Biochemist: The target is an RNA-binding protein from Planctomycetota: MAGKMKSMSEILGELVPKLRPKGSKTQQRLWEAWKDAIGREKAGYTKISAFRKGTLHVEVESPAMLQEITGMNKTRIKEAMTGKLKGVFLADIRLKLAKD

The starting minibinder is: SEIEEKIKKLSKDSKVEDIKEVILEIIKEGFKSASALAKYITLLYEVVKKSGKGMYNVMKALEELKKEMPEEIKKELKELEDFFYELQDLQFNN

In silico complex, binder last:
């Protein structure tokens, strides 16, 4: 029997549903922050495919636009997005070419 | 309690080093009591979630602690980091 204490992971896992954020249009807020950070015209060539574990995953429509956005300063983009998104930690942005 | 007051005083202007101290105190108390861990983590989250800079500073503090602390506490730091990421992920993937 283990009379074992619950691990920190188990305790934190039990808290997640109790603390889960409710009702929000956060995907739209994420898109608006992205659009503002890189510019409306460039954003039109992109699609956010995921935001997970602090990483924003973005698909870009063309190799030329991918190269252009990759050349932008990621640190400045992350700071701009963080300034518009309350309660969000953005660690990284990953860009890849859209296949579809 | 003293930890509760420290958590309640956290603001968007709190230094990352002060947040590190709070995190380590919470983990220390969590080794003693599961209910204490749950209470203090809940309070920390509630205090900082309303400020974008507050949550950012918590995650920054966790990143720095993971680099600074010995292996025996890195597991707990990673579990806490994953917890905050999971709460964040639920905002964007629901």

Structural biologist: All the structures and binding outcomes here are predicted, not measured.

Biochemist: Does editing the binder with G52Y and Q88F leave binding unchanged?

Structural biologist: No, predicted binding falls sharply, with no reliable placement on the target. Binder Gly52 only grazes the target, whereas Gln88 lies against target Phe51, Val88 and Phe89 and hydrogen-bonds to the Phe89 backbone. A phenylalanine side chain cannot make that bond, though either edit could be responsible. The parent, meaning the best design so far, stays as it is.

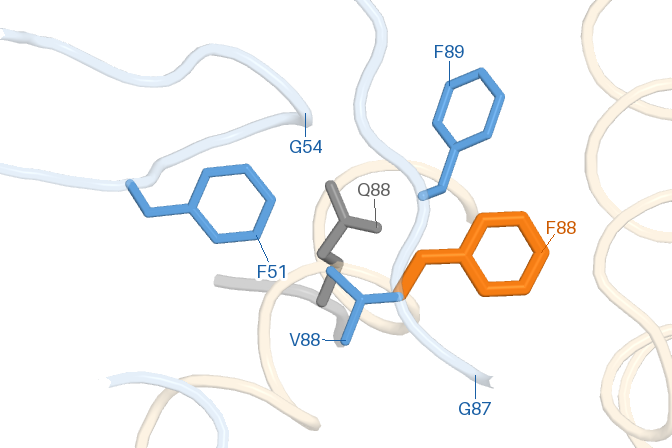
Q88F is shown with the old side chain in gray, the new in orange, and target residues including Phe51, Val88 and Phe89 in blue. Each close-up shows one of several predicted models, with close polar atoms joined by dashes; the text follows the consensus of the predictions, so the two can differ.

Biochemist: Do L80F and L87M make the binder less effective?

Structural biologist: Yes, less effective in the prediction. Binder residue 80 shifts from target Leu12 to Met8, while residue 87 keeps target Val16 and Leu19. Binder Ile41 also loses target Leu15, so the new shapes may disturb neighbouring packing.

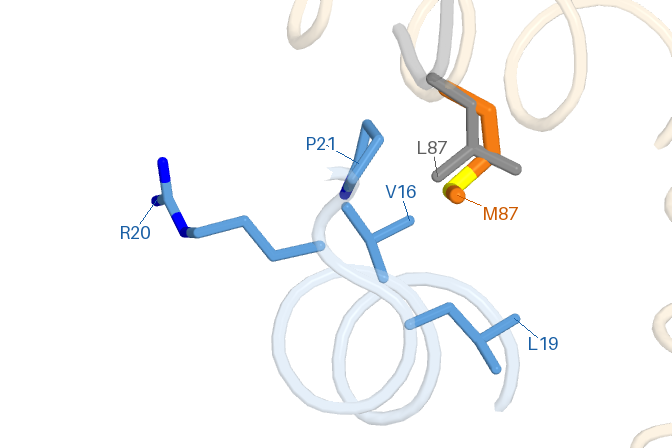
L87M is shown with target Val16, Leu19, Arg20 and Pro21.

Biochemist: Are E79Q and F83H favourable or unfavourable for binding?

Structural biologist: Strongly unfavourable, as modelled, and no convincing complex forms. In the parent, Glu79 hydrogen-bonds to the backbone of target Ser9, and binder Phe83 covers target Leu12, Leu15 and Val16. Polar histidine probably suits that greasy helical face poorly, but its effect is not isolated.

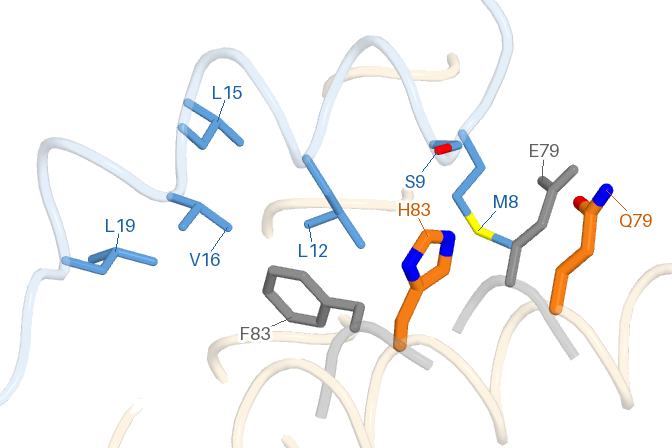
F83H and E79Q appear beside target Ser9, Leu12, Leu15 and Val16.

Biochemist: True or false: the variant with F31D and A38E binds about as well as the parent?

Structural biologist: True, they are predicted to bind about equally. Binder position 31 makes no lasting target contact in either form. Binder Ala38 rests on target Leu15, while glutamate there only brushes target Ile11, Leu15 and Lys18, perhaps leaving its charge in water. Neither edit is kept.

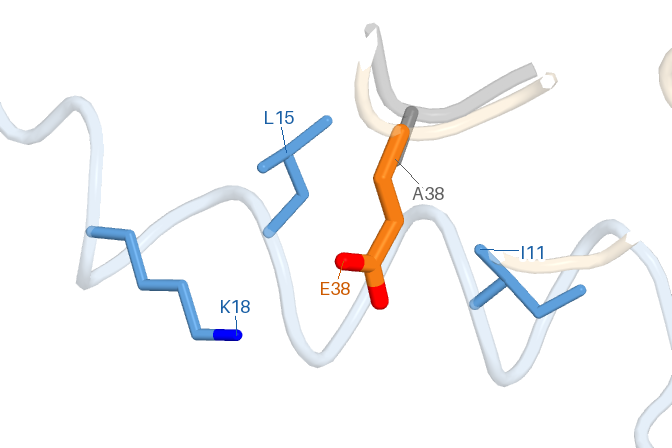
A38E is drawn with target Ile11, Leu15 and Lys18.

Biochemist: Do Y85N and D89Y leave binding unchanged?

Structural biologist: No, computed binding drops steeply, and the binder's placement becomes uncertain. Binder Tyr85 lies across target Lys53, Gly54 and Phe89 in the parent. Binder Asp89 forms a salt bridge with target Arg52 and a hydrogen bond to the Lys53 backbone. The ring and the charge go together, so either loss may matter.

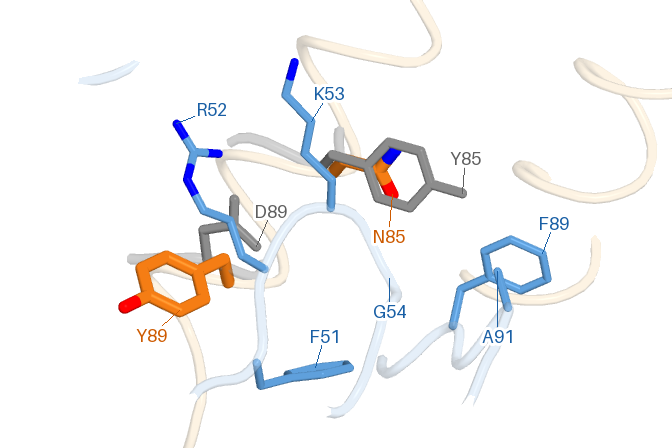
D89Y and Y85N are overlaid near target Arg52, Lys53, Gly54 and Phe89.

Biochemist: Do I41E and Y45M render the binder less effective?

Structural biologist: Yes, it is expected to bind less well, and no dependable arrangement emerges. From the binder's third helix, Ile41 meets target Leu12 and Leu15, and Tyr45 meets target Leu19. Burying a carboxylate among leucines is a plausible cost, as is losing the ring.

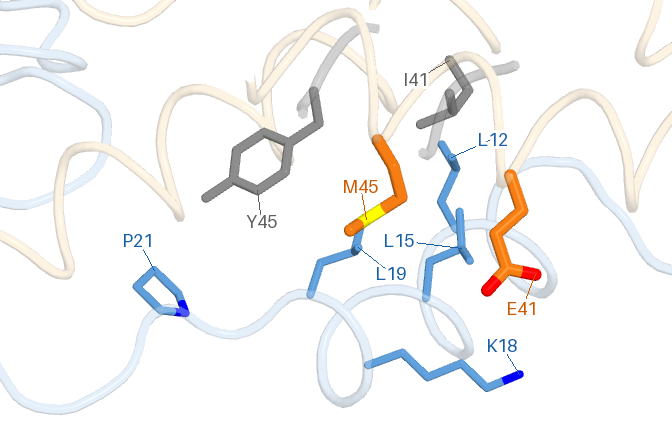
I41E and Y45M are overlaid near target Leu12, Leu15 and Leu19.

Biochemist: Would you call L90P with Q91Y favourable or unfavourable?

Structural biologist: Favourable, by prediction, and this becomes the parent. In the binder's tail, Leu90 touches target Arg20 and Pro21, while Gln91 touches Pro21 and bonds through its backbone to target Thr26. The new Pro90 nestles among target Gly23, Thr26, Gln27, Leu30 and Phe51, with a backbone hydrogen bond to Gln27. Binder Tyr91 spreads over Gln27 and the target strand from Ile48 to Phe51. Proline may stiffen the tail while tyrosine adds surface, together outweighing binder Asp89's loosened hold on target Arg52 and Lys53.

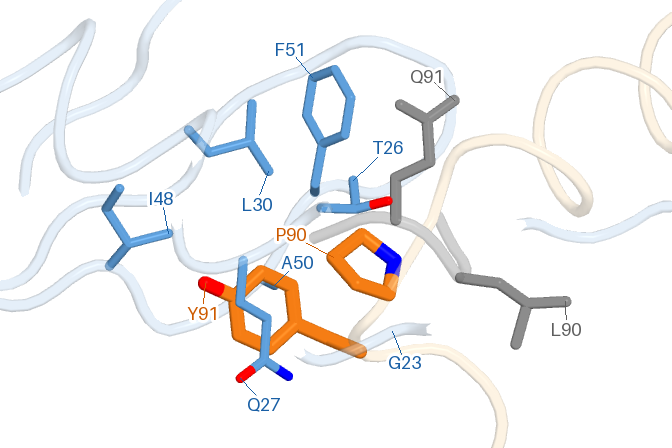
Q91Y and L90P are overlaid among target Thr26, Gln27, Leu30, Ile48 and Phe51.

Biochemist: Suppose I claim that D89L with Y91M binds about as well as this parent. True or false?

Structural biologist: False; predicted binding is much worse, without a trustworthy bound structure. Binder Asp89 now only skims the target, so removing Tyr91's ring from the target strand is the more obvious suspect, although this round cannot separate the edits.

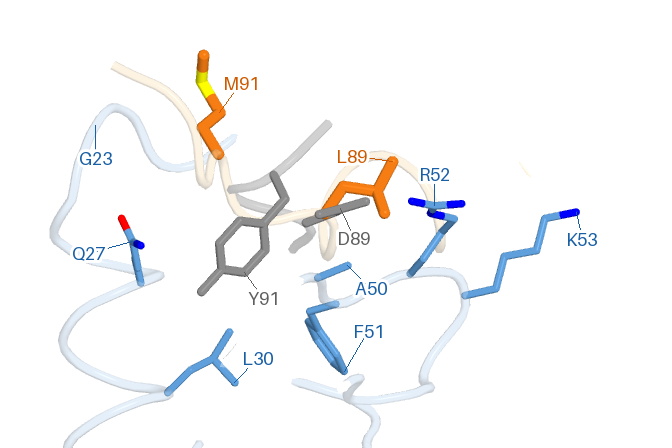
Y91M and D89L are shown with target Gln27, Ala50, Phe51 and Arg52.

Biochemist: Is binding unchanged by M59F and F92M?

Structural biologist: No, modelled binding goes up, and both edits carry forward. Binder residue 59, in the fourth helix, contacts target Phe89 before and after, while residue 92 eases away from target Arg20. Pairing two aromatic rings may help, but the gain belongs to the edits jointly.

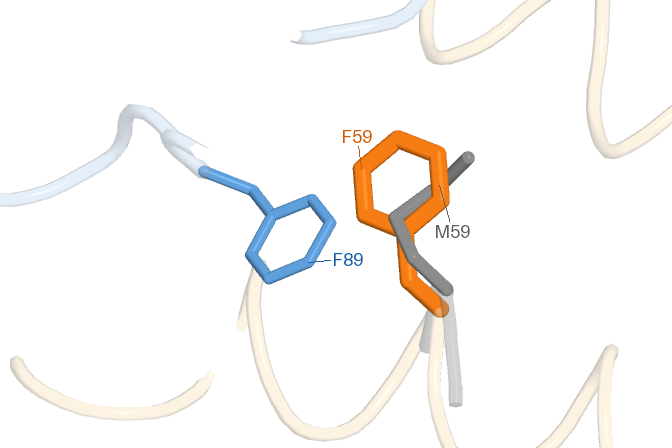
M59F is drawn beside target Phe89.

Biochemist: Do F59L and D89E make the binder less effective?

Structural biologist: Yes, far less effective, as computed. Binder Leu59 still reaches target Phe89, and binder Glu89 even adds contacts with target Arg52 and Lys53. However, binder Pro90 loses its hydrogen bond to target Gln27, and binder Lys50 loses one to target Lys86. The missing ring or a shifted tail could contribute.

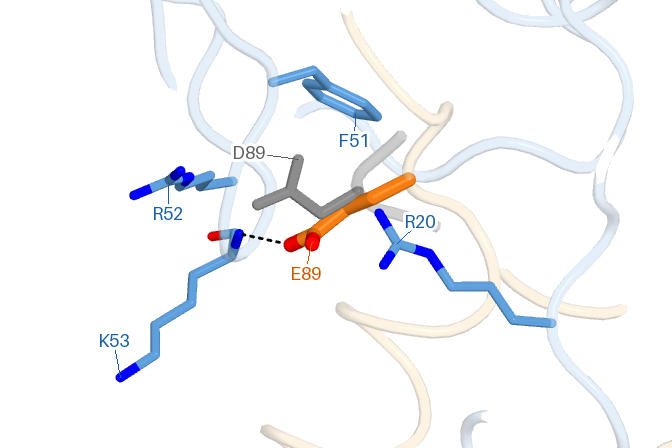
D89E appears with target Arg20, Phe51, Arg52 and Lys53.

Biochemist: Are L80F and Y91H favourable or unfavourable?

Structural biologist: Very unfavourable in the prediction. Binder Phe80 keeps leucine's contacts with target Met8 and Leu12, but binder His91 leaves the strand and only grazes target Gln27, which also loses its bond to binder Pro90. The smaller, more polar ring may anchor the tail poorly, though L80F also features in an earlier setback.

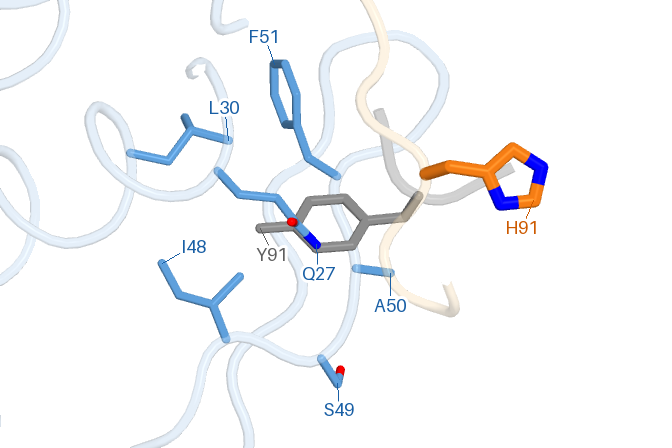
Y91H is shown with target Gln27, Ile48, Ala50 and Phe51.

Biochemist: True or false: F59Y with F83M roughly matches the parent?

Structural biologist: False; it is predicted to bind far worse. Binder Tyr59 stays on target Phe89, while binder Met83 keeps target Leu12 and Leu15 but gives up Val16. Thinner coverage of that helix, or an awkwardly buried tyrosine hydroxyl, might account for it.

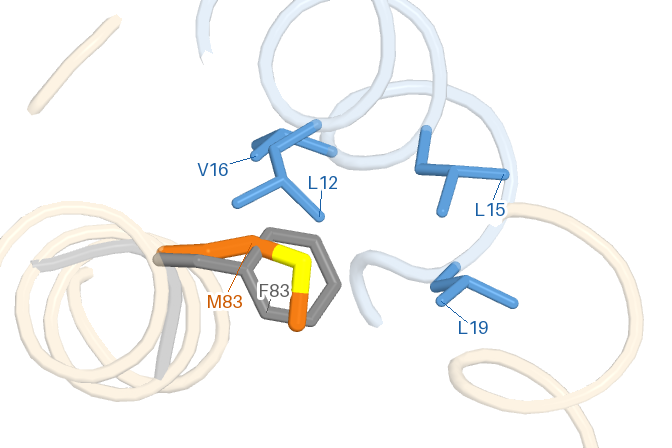
F83M is drawn with target Leu12, Leu15, Val16 and Leu19.

Biochemist: Do L80I and Y85D leave binding where it is?

Structural biologist: No, expected binding goes down a long way. Binder residue 80 loses target Leu12, and residue 85 trades target Lys53, Gly54 and Phe89 for a salt bridge with Arg52. Binder Glu86 and Asp89 gain salt bridges too, suggesting that charge pairs do not repay the lost packing here.

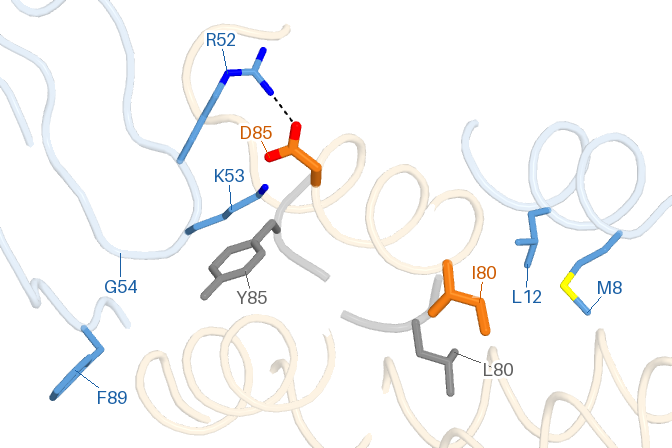
Y85D and L80I appear with target Met8, Leu12, Arg52 and Phe89.

Biochemist: Is the binder less effective with A38E and M55Q?

Structural biologist: Yes, as modelled. Binder residue 38 exchanges its contact with target Leu15 for a place near the like-charged target Glu14, while residue 55 stays against target Gly87. Repulsion is possible, but A38E looks neutral alongside F31D, so the more polar Gln55 or the changed parent may matter.

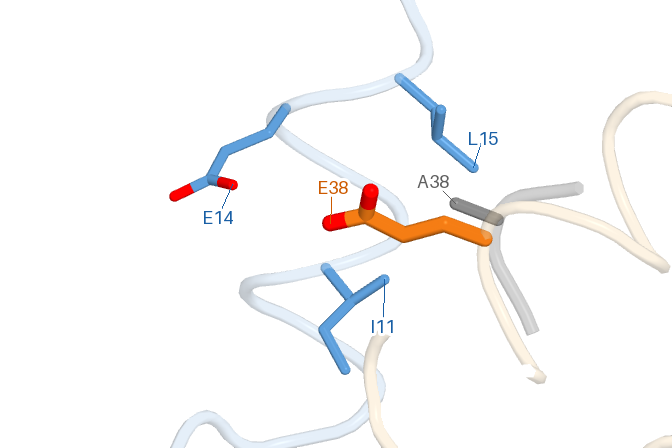
A38E is shown beside target Ile11, Glu14 and Leu15.

Biochemist: Is E79I with Y91E favourable or unfavourable?

Structural biologist: Heavily unfavourable for predicted binding. Binder Ile79 cannot keep glutamate's hydrogen bond to the target Ser9 backbone. Binder Glu91 abandons the strand and merely brushes target Arg20, while binder Pro90 loses target Leu30 and its bond to Gln27. Both the helix and the tail seem to suffer.

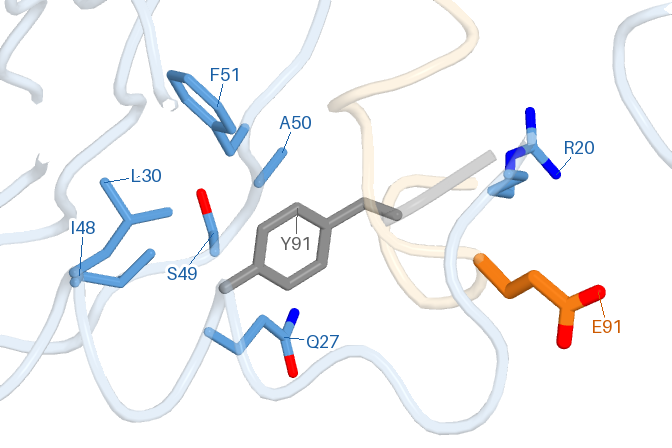
Y91E is drawn with target Arg20, Gln27, Ile48 and Phe51.

Biochemist: The variant with L87E and Y91F binds about like the parent: true or false?

Structural biologist: False; computed binding is much weaker. Binder Phe91 retains most of tyrosine's contacts. Binder Leu87 sits against target Val16, Leu19 and Arg20, where glutamate hardly engages, and binder Ile41 and Phe83 both lose target Leu15. That points toward the new charge, without clearing Y91F.

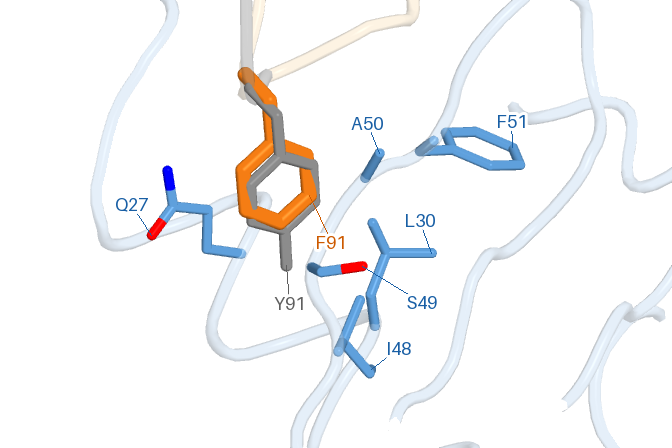
Y91F appears beside target Gln27, Ile48, Ala50 and Phe51.

Biochemist: Do K50I and F59E leave binding unchanged?

Structural biologist: No, predicted binding plunges, and the binder has no credible position. In the parent, Lys50 bonds to target Lys86 through its own backbone, which isoleucine could in principle also do. Replacing the ring beside target Phe89 with a charge seems the likelier cause.

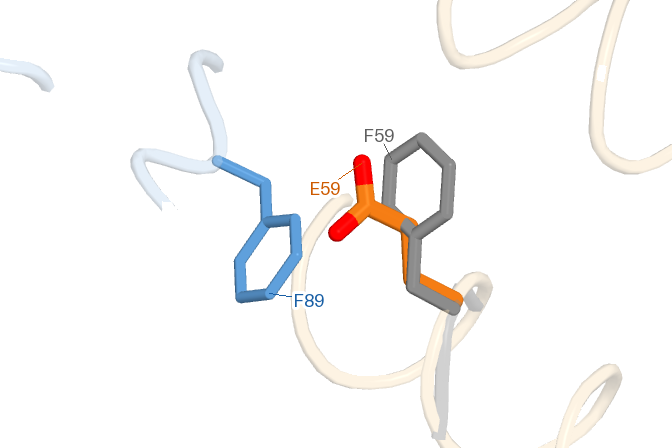
F59E is overlaid beside target Phe89.

Biochemist: Do F31Y and G52L render the binder less effective?

Structural biologist: No, more effective by prediction, and both join the parent. Binder residue 31 still has no stable target contact, residue 52 still only skims target Lys86, and binder Lys50 loses its bond to that lysine. The contacts do not explain this gain.

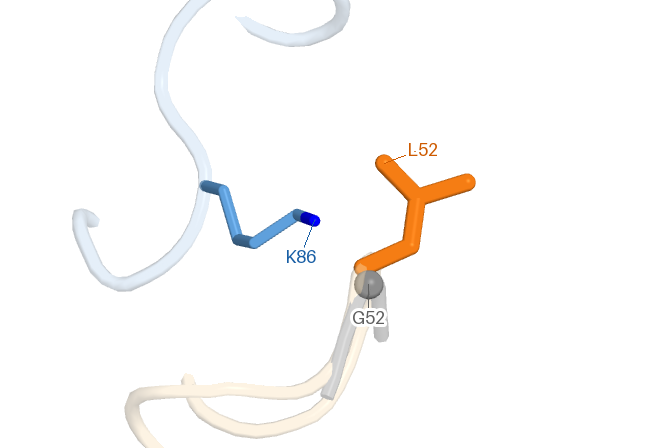
G52L is shown near target Lys86.

Biochemist: Are S51T and D82L favourable or unfavourable?

Structural biologist: Unfavourable, as modelled, so the parent stands. Before and after, binder residue 51 lightly touches target Lys86 and Gly87, and residue 82 grazes target Lys53. These contacts offer no clear reason.

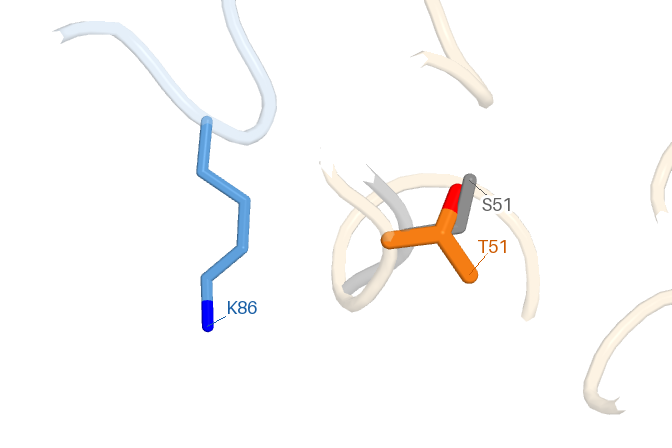
S51T is drawn near target Lys86.

Biochemist: Which design is best overall?

Structural biologist: The one carrying F31Y, G52L, M59F, L90P, Q91Y and F92M. It is predicted to bind far better than the start, with a confidently modelled interface: SEIEEKIKKLSKDSKVEDIKEVILEIIKEGYKSASALAKYITLLYEVVKKSLKGMYNVFKALEELKKEMPEEIKKELKELEDFFYELQDPYMNN

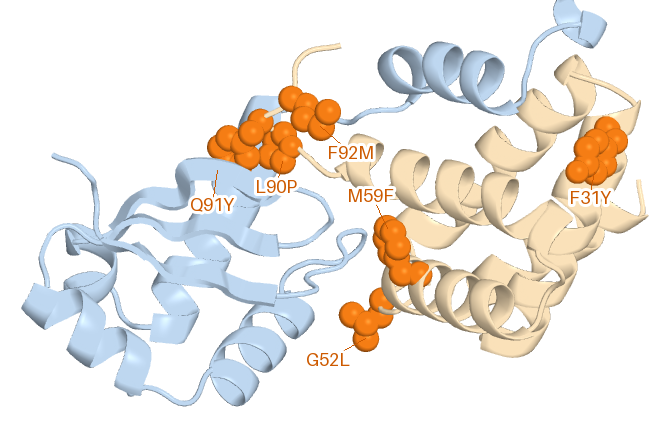
The whole final complex shows the target in pale blue, the binder in pale orange, and side chains that differ from the start as orange spheres.

Biochemist: What does this target want from a binder?

Structural biologist: The predictions favour hydrophobic cover for the target helix from Met8 to Leu19, supplied by binder Leu37, Ile41, Tyr45, Leu80, Phe83 and Leu87. Around target Phe89 they favour aromatic rings, from binder Tyr56, Phe59 and Tyr85. In the binder's tail, they favour proline at 90 with tyrosine at 91, against target Gln27, Leu30 and the strand ending near Phe51. Binder Glu79 and Gln88 add side-chain hydrogen bonds to the target backbone that appear worth keeping.

Because the edits come in pairs, each position's preference is an inference. Still, the predictions disfavour variants with acidic residues at binder positions 41, 59, 85, 87 or 91, with Leu80 or Phe83 replaced, or with tyrosine lost at 85 or 91. They favour preserving close nonpolar packing over trading it for salt bridges.